# Side-chain changes in a nanobody against a UPF0223 family protein

A helical surface that mixes greasy and charged side chains poses a double problem: a binder must cover the hydrocarbon while giving partners to the polar groups it strips of water. The site on this UPF0223 family protein from Lactobacillaceae is such a surface, with a loop alongside. All structures here were modelled, and calculation rather than experiment decided whether a change strengthened, weakened or maintained binding.

Target sequence: MKPNYQYPLFEEWNRDELVKVFKLYQLVEDAYELNSGTNCQSLLAAYNDFKKIIPAKGEQRTLEREFEHNSGYNIFKCVKAAQNSNRKMFKMNK

Starting nanobody: QVQLQESGGGLVQAGGSLRLSCAASGRTDSVNVMGWFRQAPGKEREFVAAVSWSGGITYYADSVKGRFTISRDNAKNTVFLQMNSLKPEDTAVYYCAGFDVLLYDPSRDDNLYWGKGTQVTVSS

In silico complex, binder last:
Amino acid sequence: MKPNYQYPLFEEWNRDELVKVFKLYQLVEDAYELNSGTNCQSLLAAYNDFKKIIPAKGEQRTLEREFEHNSGYNIFKCVKAAQNSNRKMFKMNK
Amino acid sequence: QVQLQESGGGLVQAGGSLRLSCAASGRTDSVNVMGWFRQAPGKEREFVAAVSWSGGITYYADSVKGRFTISRDNAKNTVFLQMNSLKPEDTAVYYCAGFDVLLYDPSRDDNLYWGKGTQVTVSS
Repeated sequence: MKPNYQYPLFEEWNRDELVKVFKLYQLVEDAYELNSGTNCQSLLAAYNDFKKIIPAKGEQRTLEREFEHNSGYNIFKCVKAAQNSNRKMFKMNK
Repeated sequence: QVQLQESGGGLVQAGGSLRLSCAASGRTDSVNVMGWFRQAPGKEREFVAAVSWSGGITYYADSVKGRFTISRDNAKNTVFLQMNSLKPEDTAVYYCAGFDVLLYDPSRDDNLYWGKGTQVTVSS
């Protein structure tokens, strides 16, 4: 039986896993909202932790879509920008 | 360093509503996610809802989605949980939580703050 990867994933995550996912979400939010932007290495490291917690790519995409629906921020584009940046800090456009 | 004070718990009939409040004080400028967990007798503490402080982005456990609404008042450092259509299964102690998710270290249990809890009892 496959796990339900939407909101049941929050209920199955221990405290540390939950906080690591929130860290990714906060770094993405900062990339869109802070004048200073977000730290490239921090965001990429948080995304790697997210992938370890949610190894199935279909589930990753579903959570990323739910986050975008809820927030308006695109995690995938943000990660791609961080991967392509040679700056310490970067910003996203709306 | 961060103190969290819950209020608004009580006894309510099934189908009823309650509104919980959690006021944060102390060194609150580093708390970037706040939310609610709950613990029923004999069960582990479980996630209910959270809100990001700066962006106001909300997250819900599946069991409460559509019935509970989390909100915040940044000027008062306060989060609220509006609980509608309450069920006996919602009976629990509700804990406010605050996180510095950027600095949280699970090995040290730092940058995670809990309130003392408020009892919610839903009678059938």

Numbering runs sequentially along each chain, not by an antibody scheme. In the starting model, binder V33, F47, A50, Y59 and V101 surrounded target F22. CDR2 hydrogen-bonded to target E29, while CDR3 reached target R15, D16 and V19. Each mutant of the nanobody was compared with its parent, the best design up to that point.

## S52→Q, G55→S and I57→A

Together, S52→Q, G55→S and I57→A in CDR2 were predicted to boost binding. S52 had hydrogen-bonded to target E29; the longer glutamine lay against target Y25 and E29 and bonded to Q26. Position 55 had reached target E29 through its backbone and now did so through a serine hydroxyl, a good donor for a carboxylate. A57 gave up the isoleucine's contacts with target E29, S71 and Y73 and touched N70. The wider polar network may have helped, though no change was tested alone. This mutant became the parent.

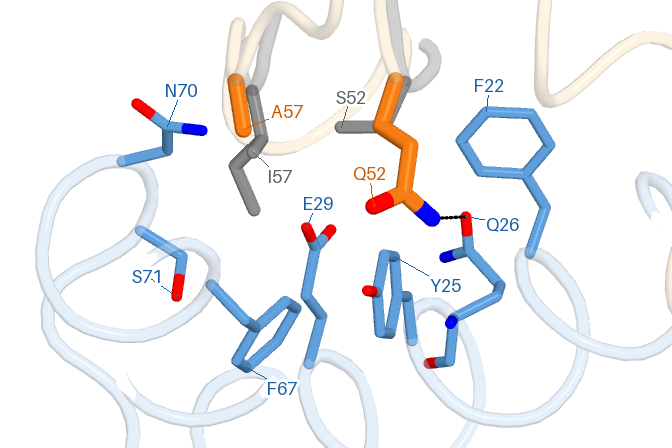
I57→A and S52→Q near target Y25, Q26, E29 and N70, with old side chains gray, new ones orange and target residues blue. The close-ups each come from a single predicted structure, whose polar contacts are dashed; some don't hold up in repeat predictions, and the text doesn't count them.

## S54→N and Y104→D

The pair S54→N and Y104→D brought a large predicted loss, with no reliable binding mode. In the parent, S54 of CDR2 hydrogen-bonded to target E29, and Y104 of CDR3 bonded to target R15 and D16 while covering D16 and V19. Aspartate lacks the ring and could be repelled by D16.

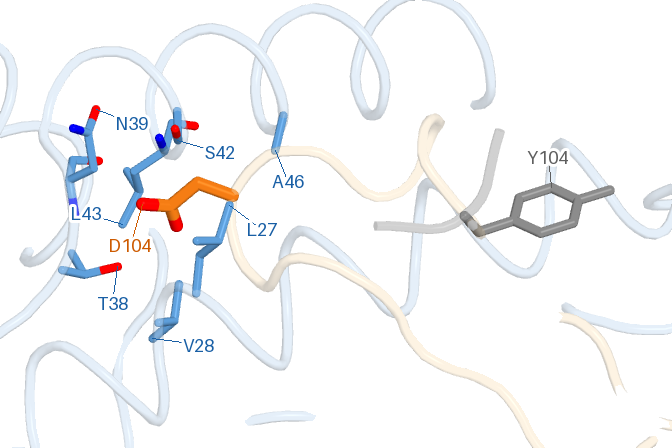
Y104→D, laid onto the parent's pose, with target L27, V28, T38 and L43.

## F99→I and L112→I

With F99→I and L112→I in CDR3, the mutant outperformed its parent in silico. F99 had touched target R15 and V19; isoleucine kept only V19, and I112 met R15 as leucine had. Binder D62 gained a backbone hydrogen bond to target E11, but Y104 lost its bond to target R15, and V33 and Q52 each shed contact. That balance does not obviously explain the gain. Both changes were carried forward.

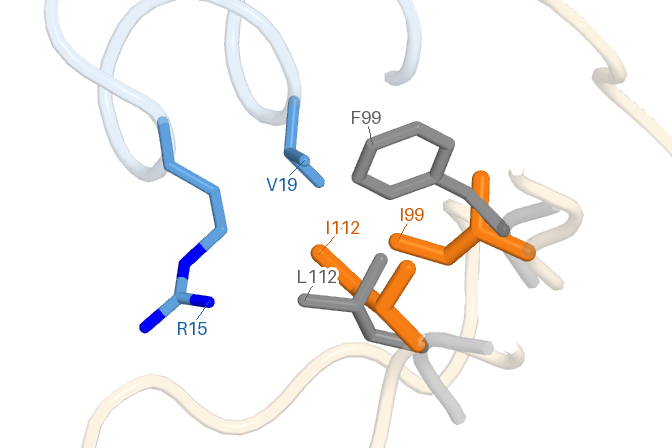
F99→I and L112→I beside target R15 and V19.

## G56→A, I99→M and R108→T

G56→A, I99→M and R108→T were disfavored by the calculation. Positions 56 in CDR2 and 108 in CDR3 made no lasting target contact before or after, and methionine only grazed target V19, where isoleucine had rested. Some contacts appeared elsewhere, including Y104's bond to target R15, so the interface gives no clear cause.

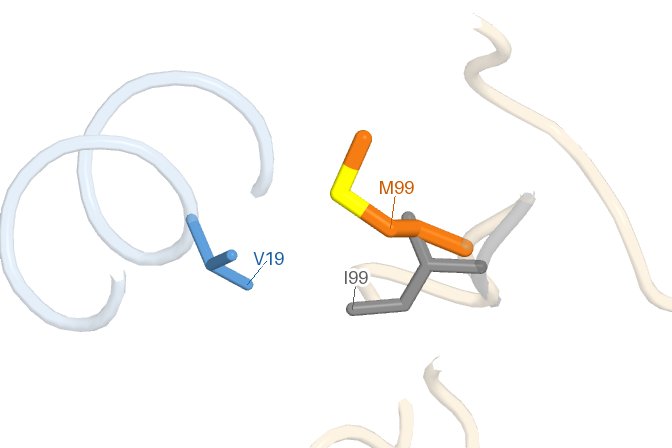
I99→M next to target V19.

## Q52→R, V101→P and P106→S

Combining Q52→R, V101→P and P106→S was predicted to diminish binding sharply, and the complex could not be modelled with confidence. V101 of CDR3 had nestled among target V19, F22, K23 and Q26, whereas P106 only brushed D16. Proline may have distorted the loop at this central contact, or arginine may have been too long to replace Q52's bond to target Q26.

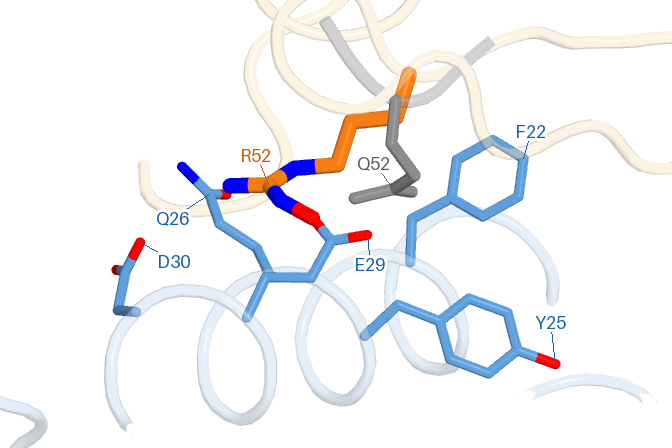
Q52→R with target F22, Y25, Q26, E29 and D30.

## Q52→F, I99→W and V101→E

The mutant bearing Q52→F, I99→W and V101→E underperformed badly in silico and found no convincing placement. Phenylalanine cannot make Q52's hydrogen bond to target Q26, tryptophan adds much bulk by target V19, and glutamate brings a charge beside target F22. Any of these could have been costly.

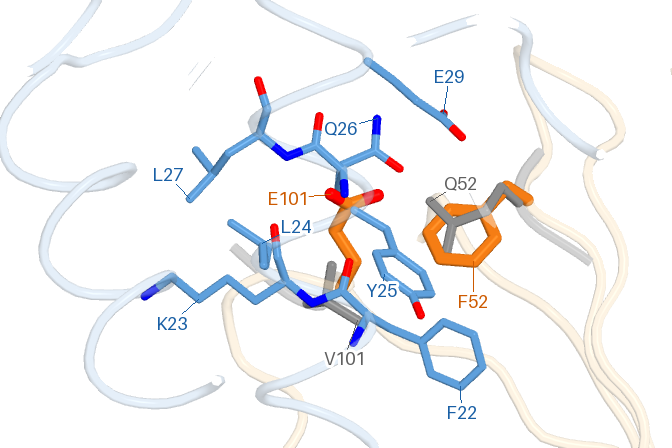
V101→E and Q52→F, laid onto the parent's pose, with target F22, K23, Q26 and E29.

## V33→I, S55→F and V101→I

V33→I, S55→F and V101→I gave a steep predicted loss and an uncertain pose. Both valines, V33 of CDR1 only marginally, had bordered target F22, and their added carbons may have crowded it. Phenylalanine also removed the hydroxyl that bonded to target E29.

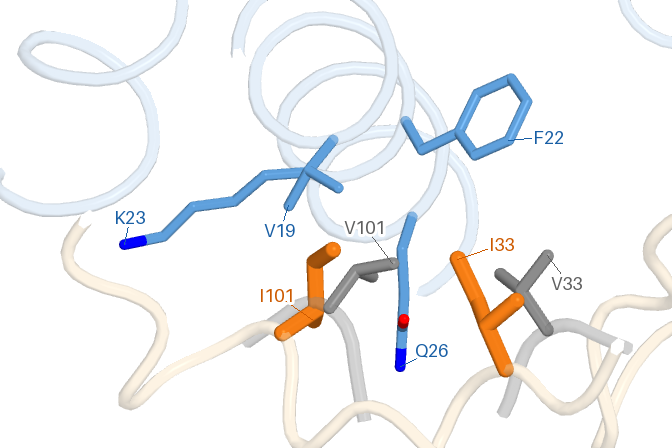
V101→I and V33→I around target V19, F22, K23 and Q26.

## Q52→Y, Y104→L and D109→G

The calculation strongly disfavored Q52→Y with Y104→L and D109→G. The nanobody shifted, and Y52 lay against target Y7, F22 and Q26, bonding to the F22 backbone in place of Q26. L104 abandoned target D16 and V19 and scarcely reached K23. Position 109 in CDR3 had no persistent contact in either model. The new aromatic contacts apparently did not compensate for what was lost.

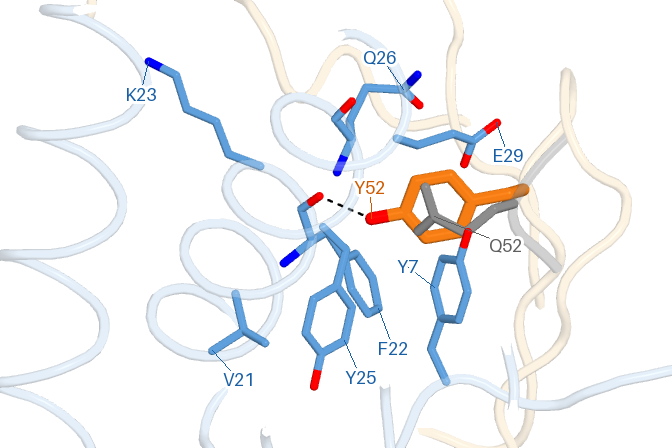
Q52→Y among target Y7, F22, Y25 and Q26.

## N32→T, A50→T and P106→L

Predicted binding fell steeply with N32→T, A50→T and P106→L, and no dependable pose emerged. N32 of CDR1 had touched target Q26, A50 of CDR2 had met F22, and P106 had skimmed D16. A branched threonine might not fit where alanine faced the ring, and leucine would remove proline's restraint on CDR3.

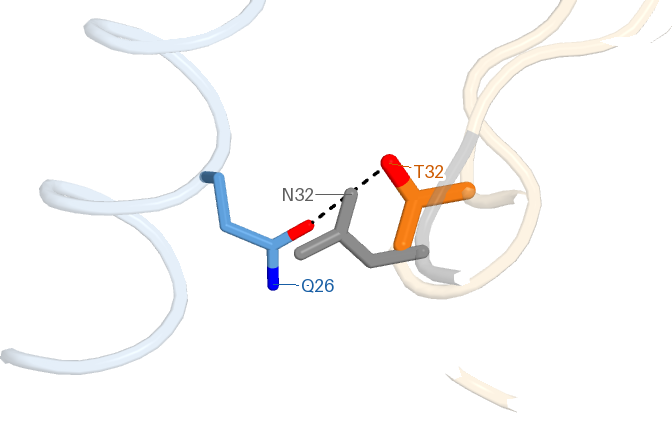
N32→T beside target Q26.

## V31→I, I99→M and L103→R

V31→I, I99→M and L103→R produced a predicted gain. Neither position 31 in CDR1 nor 103 in CDR3 held a steady target contact, before or after. The nanobody shifted, however, and position 99 exchanged target V19 for F22, which binder V33 also engaged. In the framework, F37 moved from target L18 to R15, and F47 from target F10 to L9. CDR2 now ran along the target's loop, with T58 making backbone hydrogen bonds to Y5 and Y7.

Methionine's flexible, nonpolar chain suits an aromatic neighbor, but I99→M had also appeared in a disfavored mutant, so its value probably depended on the accompanying changes. This mutant became the parent.

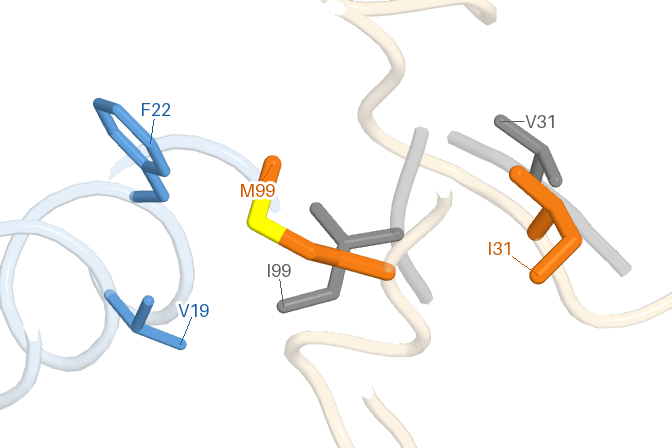
I99→M and V31→I, with target V19 and F22.

## S54→E, L102→I and Y104→L

S54→E, L102→I and Y104→L were predicted to diminish binding greatly, leaving the arrangement unresolved. S54 had bonded to target Q26 and E29, so glutamate probably set like charges together. Isoleucine altered the shape with which L102 of CDR3 met target Q26 and L27, and L104 could not reproduce tyrosine's bonds to target R15 and D16.

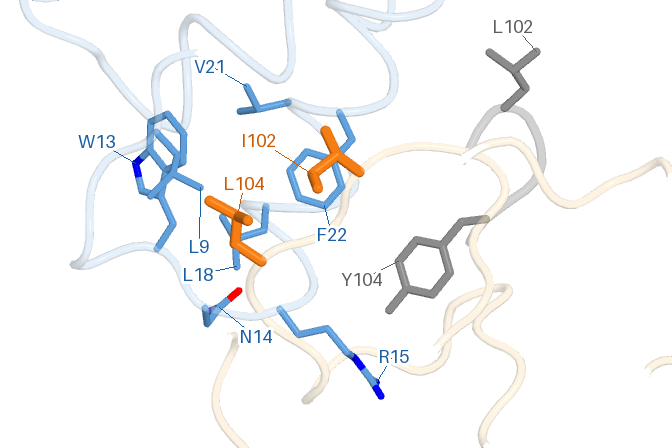
L102→I and Y104→L, laid onto the parent's pose, with target W13, R15, L18 and F22.

## Q52→Y and I112→L

Q52→Y paired with I112→L underperformed by a wide margin in silico. Tyrosine again traded the bond to target Q26 for one to the F22 backbone, and leaned on F22, Y25 and Q26. L112 still met target R15, but binder F37 lost R15 and Y104 no longer rested on target D16. Since leucine had been tolerated at 112 earlier, the tyrosine is the likelier cause, perhaps because its bulk unsettled contacts farther along the helix.

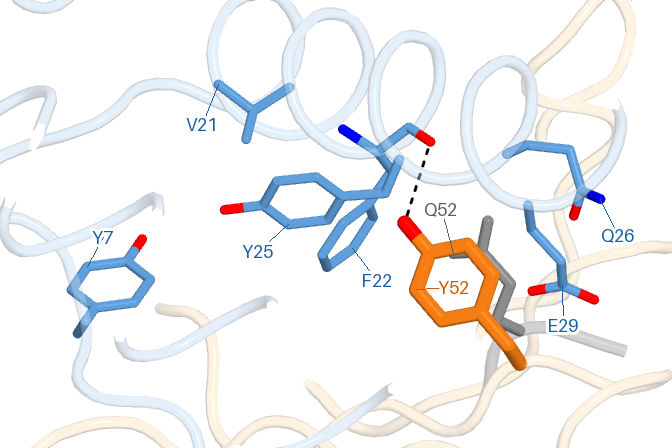
Q52→Y with target F22, Y25, Q26 and E29.

## L102→N and Y104→Q

A large predicted loss followed L102→N and Y104→Q, with no trustworthy model of the complex. Amides can form hydrogen bonds, but they offer little of the nonpolar surface that L102 had laid over target L27 and Y104 over target V19.

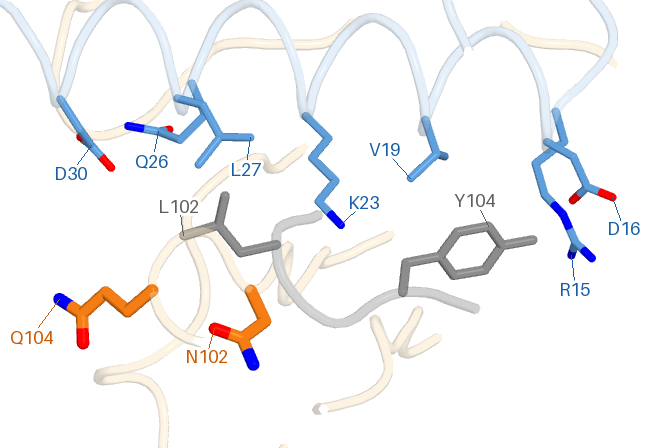
Y104→Q and L102→N, laid onto the parent's pose, with target R15, D16, V19, Q26 and L27.

## A57→F, L102→W and Y104→E

A57→F, L102→W and Y104→E were heavily disfavored by the calculation, which could not place the nanobody reliably. The large rings may not have fitted where A57 met target Y7 and L102 met target Q26 and L27. Glutamate, like aspartate before it, would bring an acid toward target D16.

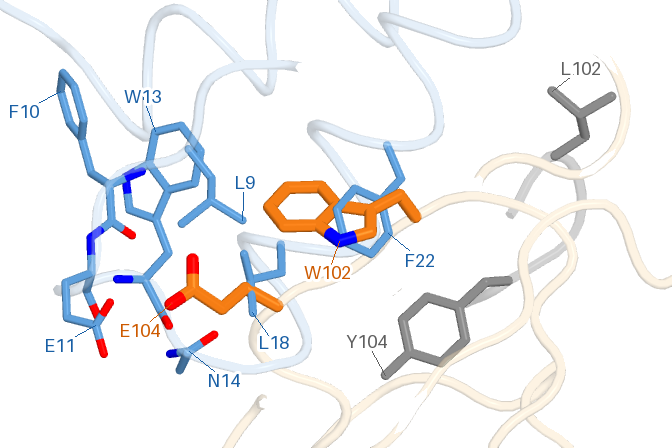
L102→W and Y104→E, laid onto the parent's pose, with target L9, F10, L18 and F22.

## V33→S, S54→W and D109→S

With V33→S, S54→W and D109→S, computed binding dropped far below the parent's and the pose became doubtful. The serines removed a nonpolar contact with target F22 and the salt bridge that D109 made to target R15 in this parent. Tryptophan put a bulky ring where a small hydroxyl had served target Q26 and E29.

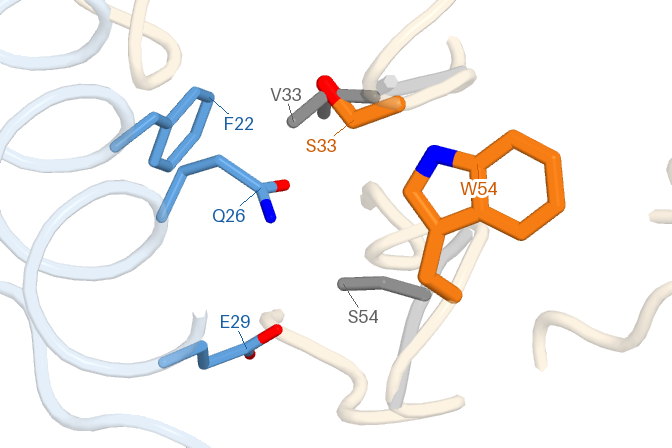
S54→W and V33→S, laid onto the parent's pose, with target F22, Q26 and E29.

## T58→A and V101→P

T58→A and V101→P led to a major predicted loss. The nanobody shifted, and A58 in CDR2 kept none of threonine's bonds to the backbone of target Y5 and Y7. Alanine has the same main-chain groups, so the missing hydroxyl or the shift itself may have undone the pairing. P101 retained target F22 and K23 but lost V19, and its neighbor L102 lost a backbone bond to target K23, consistent with a reshaped loop.

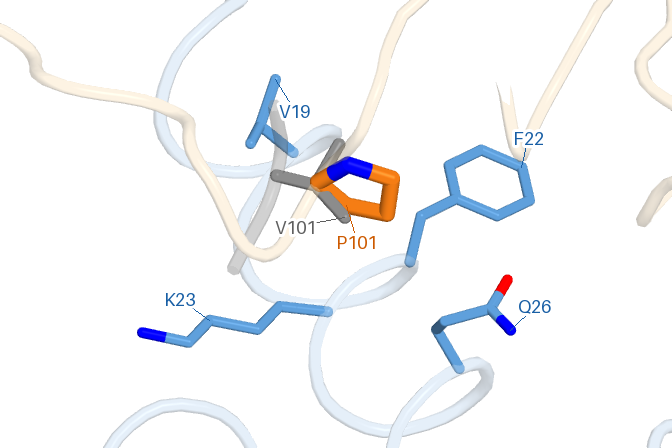
V101→P among target V19, F22, K23 and Q26.

## S55→L, M99→H and D109→S

The mutant with S55→L, M99→H and D109→S underperformed severely in silico and yielded no credible pose. It removed a hydrogen-bond partner for target E29, put a more polar ring in methionine's place by target F22, and gave up the charge paired with target R15. Their separate costs are unknown.

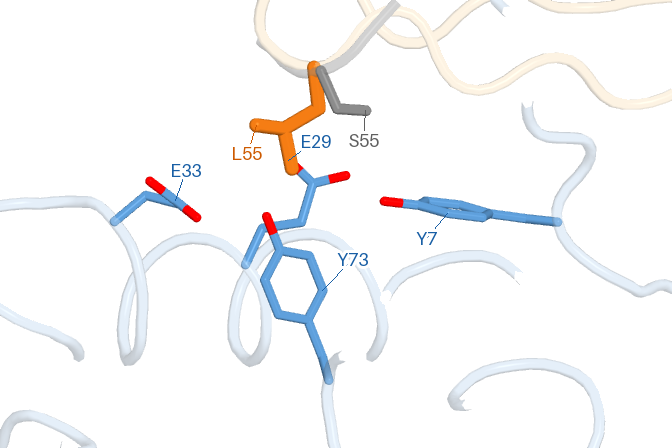
S55→L, laid onto the parent's pose, with target Y7, E29, E33 and Y73.

## What the target asks of a binder

The best design came from the V31→I, I99→M and L103→R mutant, which also carried S52→Q, G55→S, I57→A and L112→I. It far outperformed the starting nanobody in silico, with a confidently modelled interface.

Final sequence: QVQLQESGGGLVQAGGSLRLSCAASGRTDSINVMGWFRQAPGKEREFVAAVQWSSGATYYADSVKGRFTISRDNAKNTVFLQMNSLKPEDTAVYYCAGMDVLRYDPSRDDNIYWGKGTQVTVSS

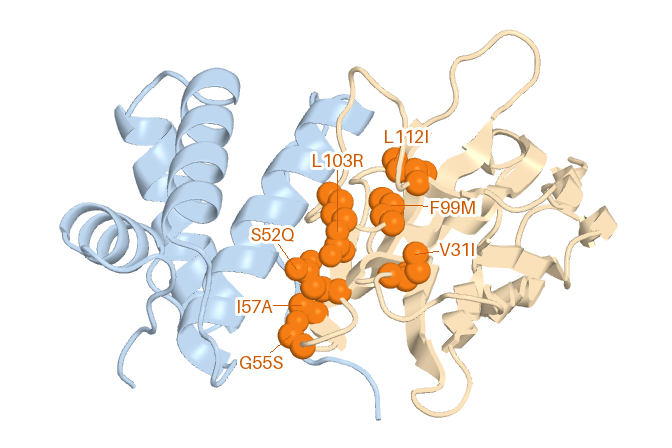
The whole final complex, with the target pale blue, the binder pale orange and side chains that differ from the start as orange spheres.

Since changes always came in groups, the preferences at single positions are inferences. The predictions favor a close-fitting, largely nonpolar collar around target F22, formed by binder V33, F47, Y59, M99 and V101, with L102 extending it to target L27. Target Q26 and E29 appear to want neutral hydrogen-bond donors: glutamine at binder 52 and serines at 54 and 55. At the helix's other end, the models favor binder Y104, whose ring covers target V19 while it bonds to R15 and D16, and an acid at binder 109 to pair with R15. Along the target's loop, they favor a small residue at binder 57 and T58 pairing with the Y5 and Y7 backbone.

The calculations argue against aromatics or arginine at binder 52, larger side chains at 54 and 55, proline or charge at 101, and acids facing target D16 or E29. Every mutant that replaced Y104, V101 or L102 showed a large predicted loss, so those are the residues to keep first.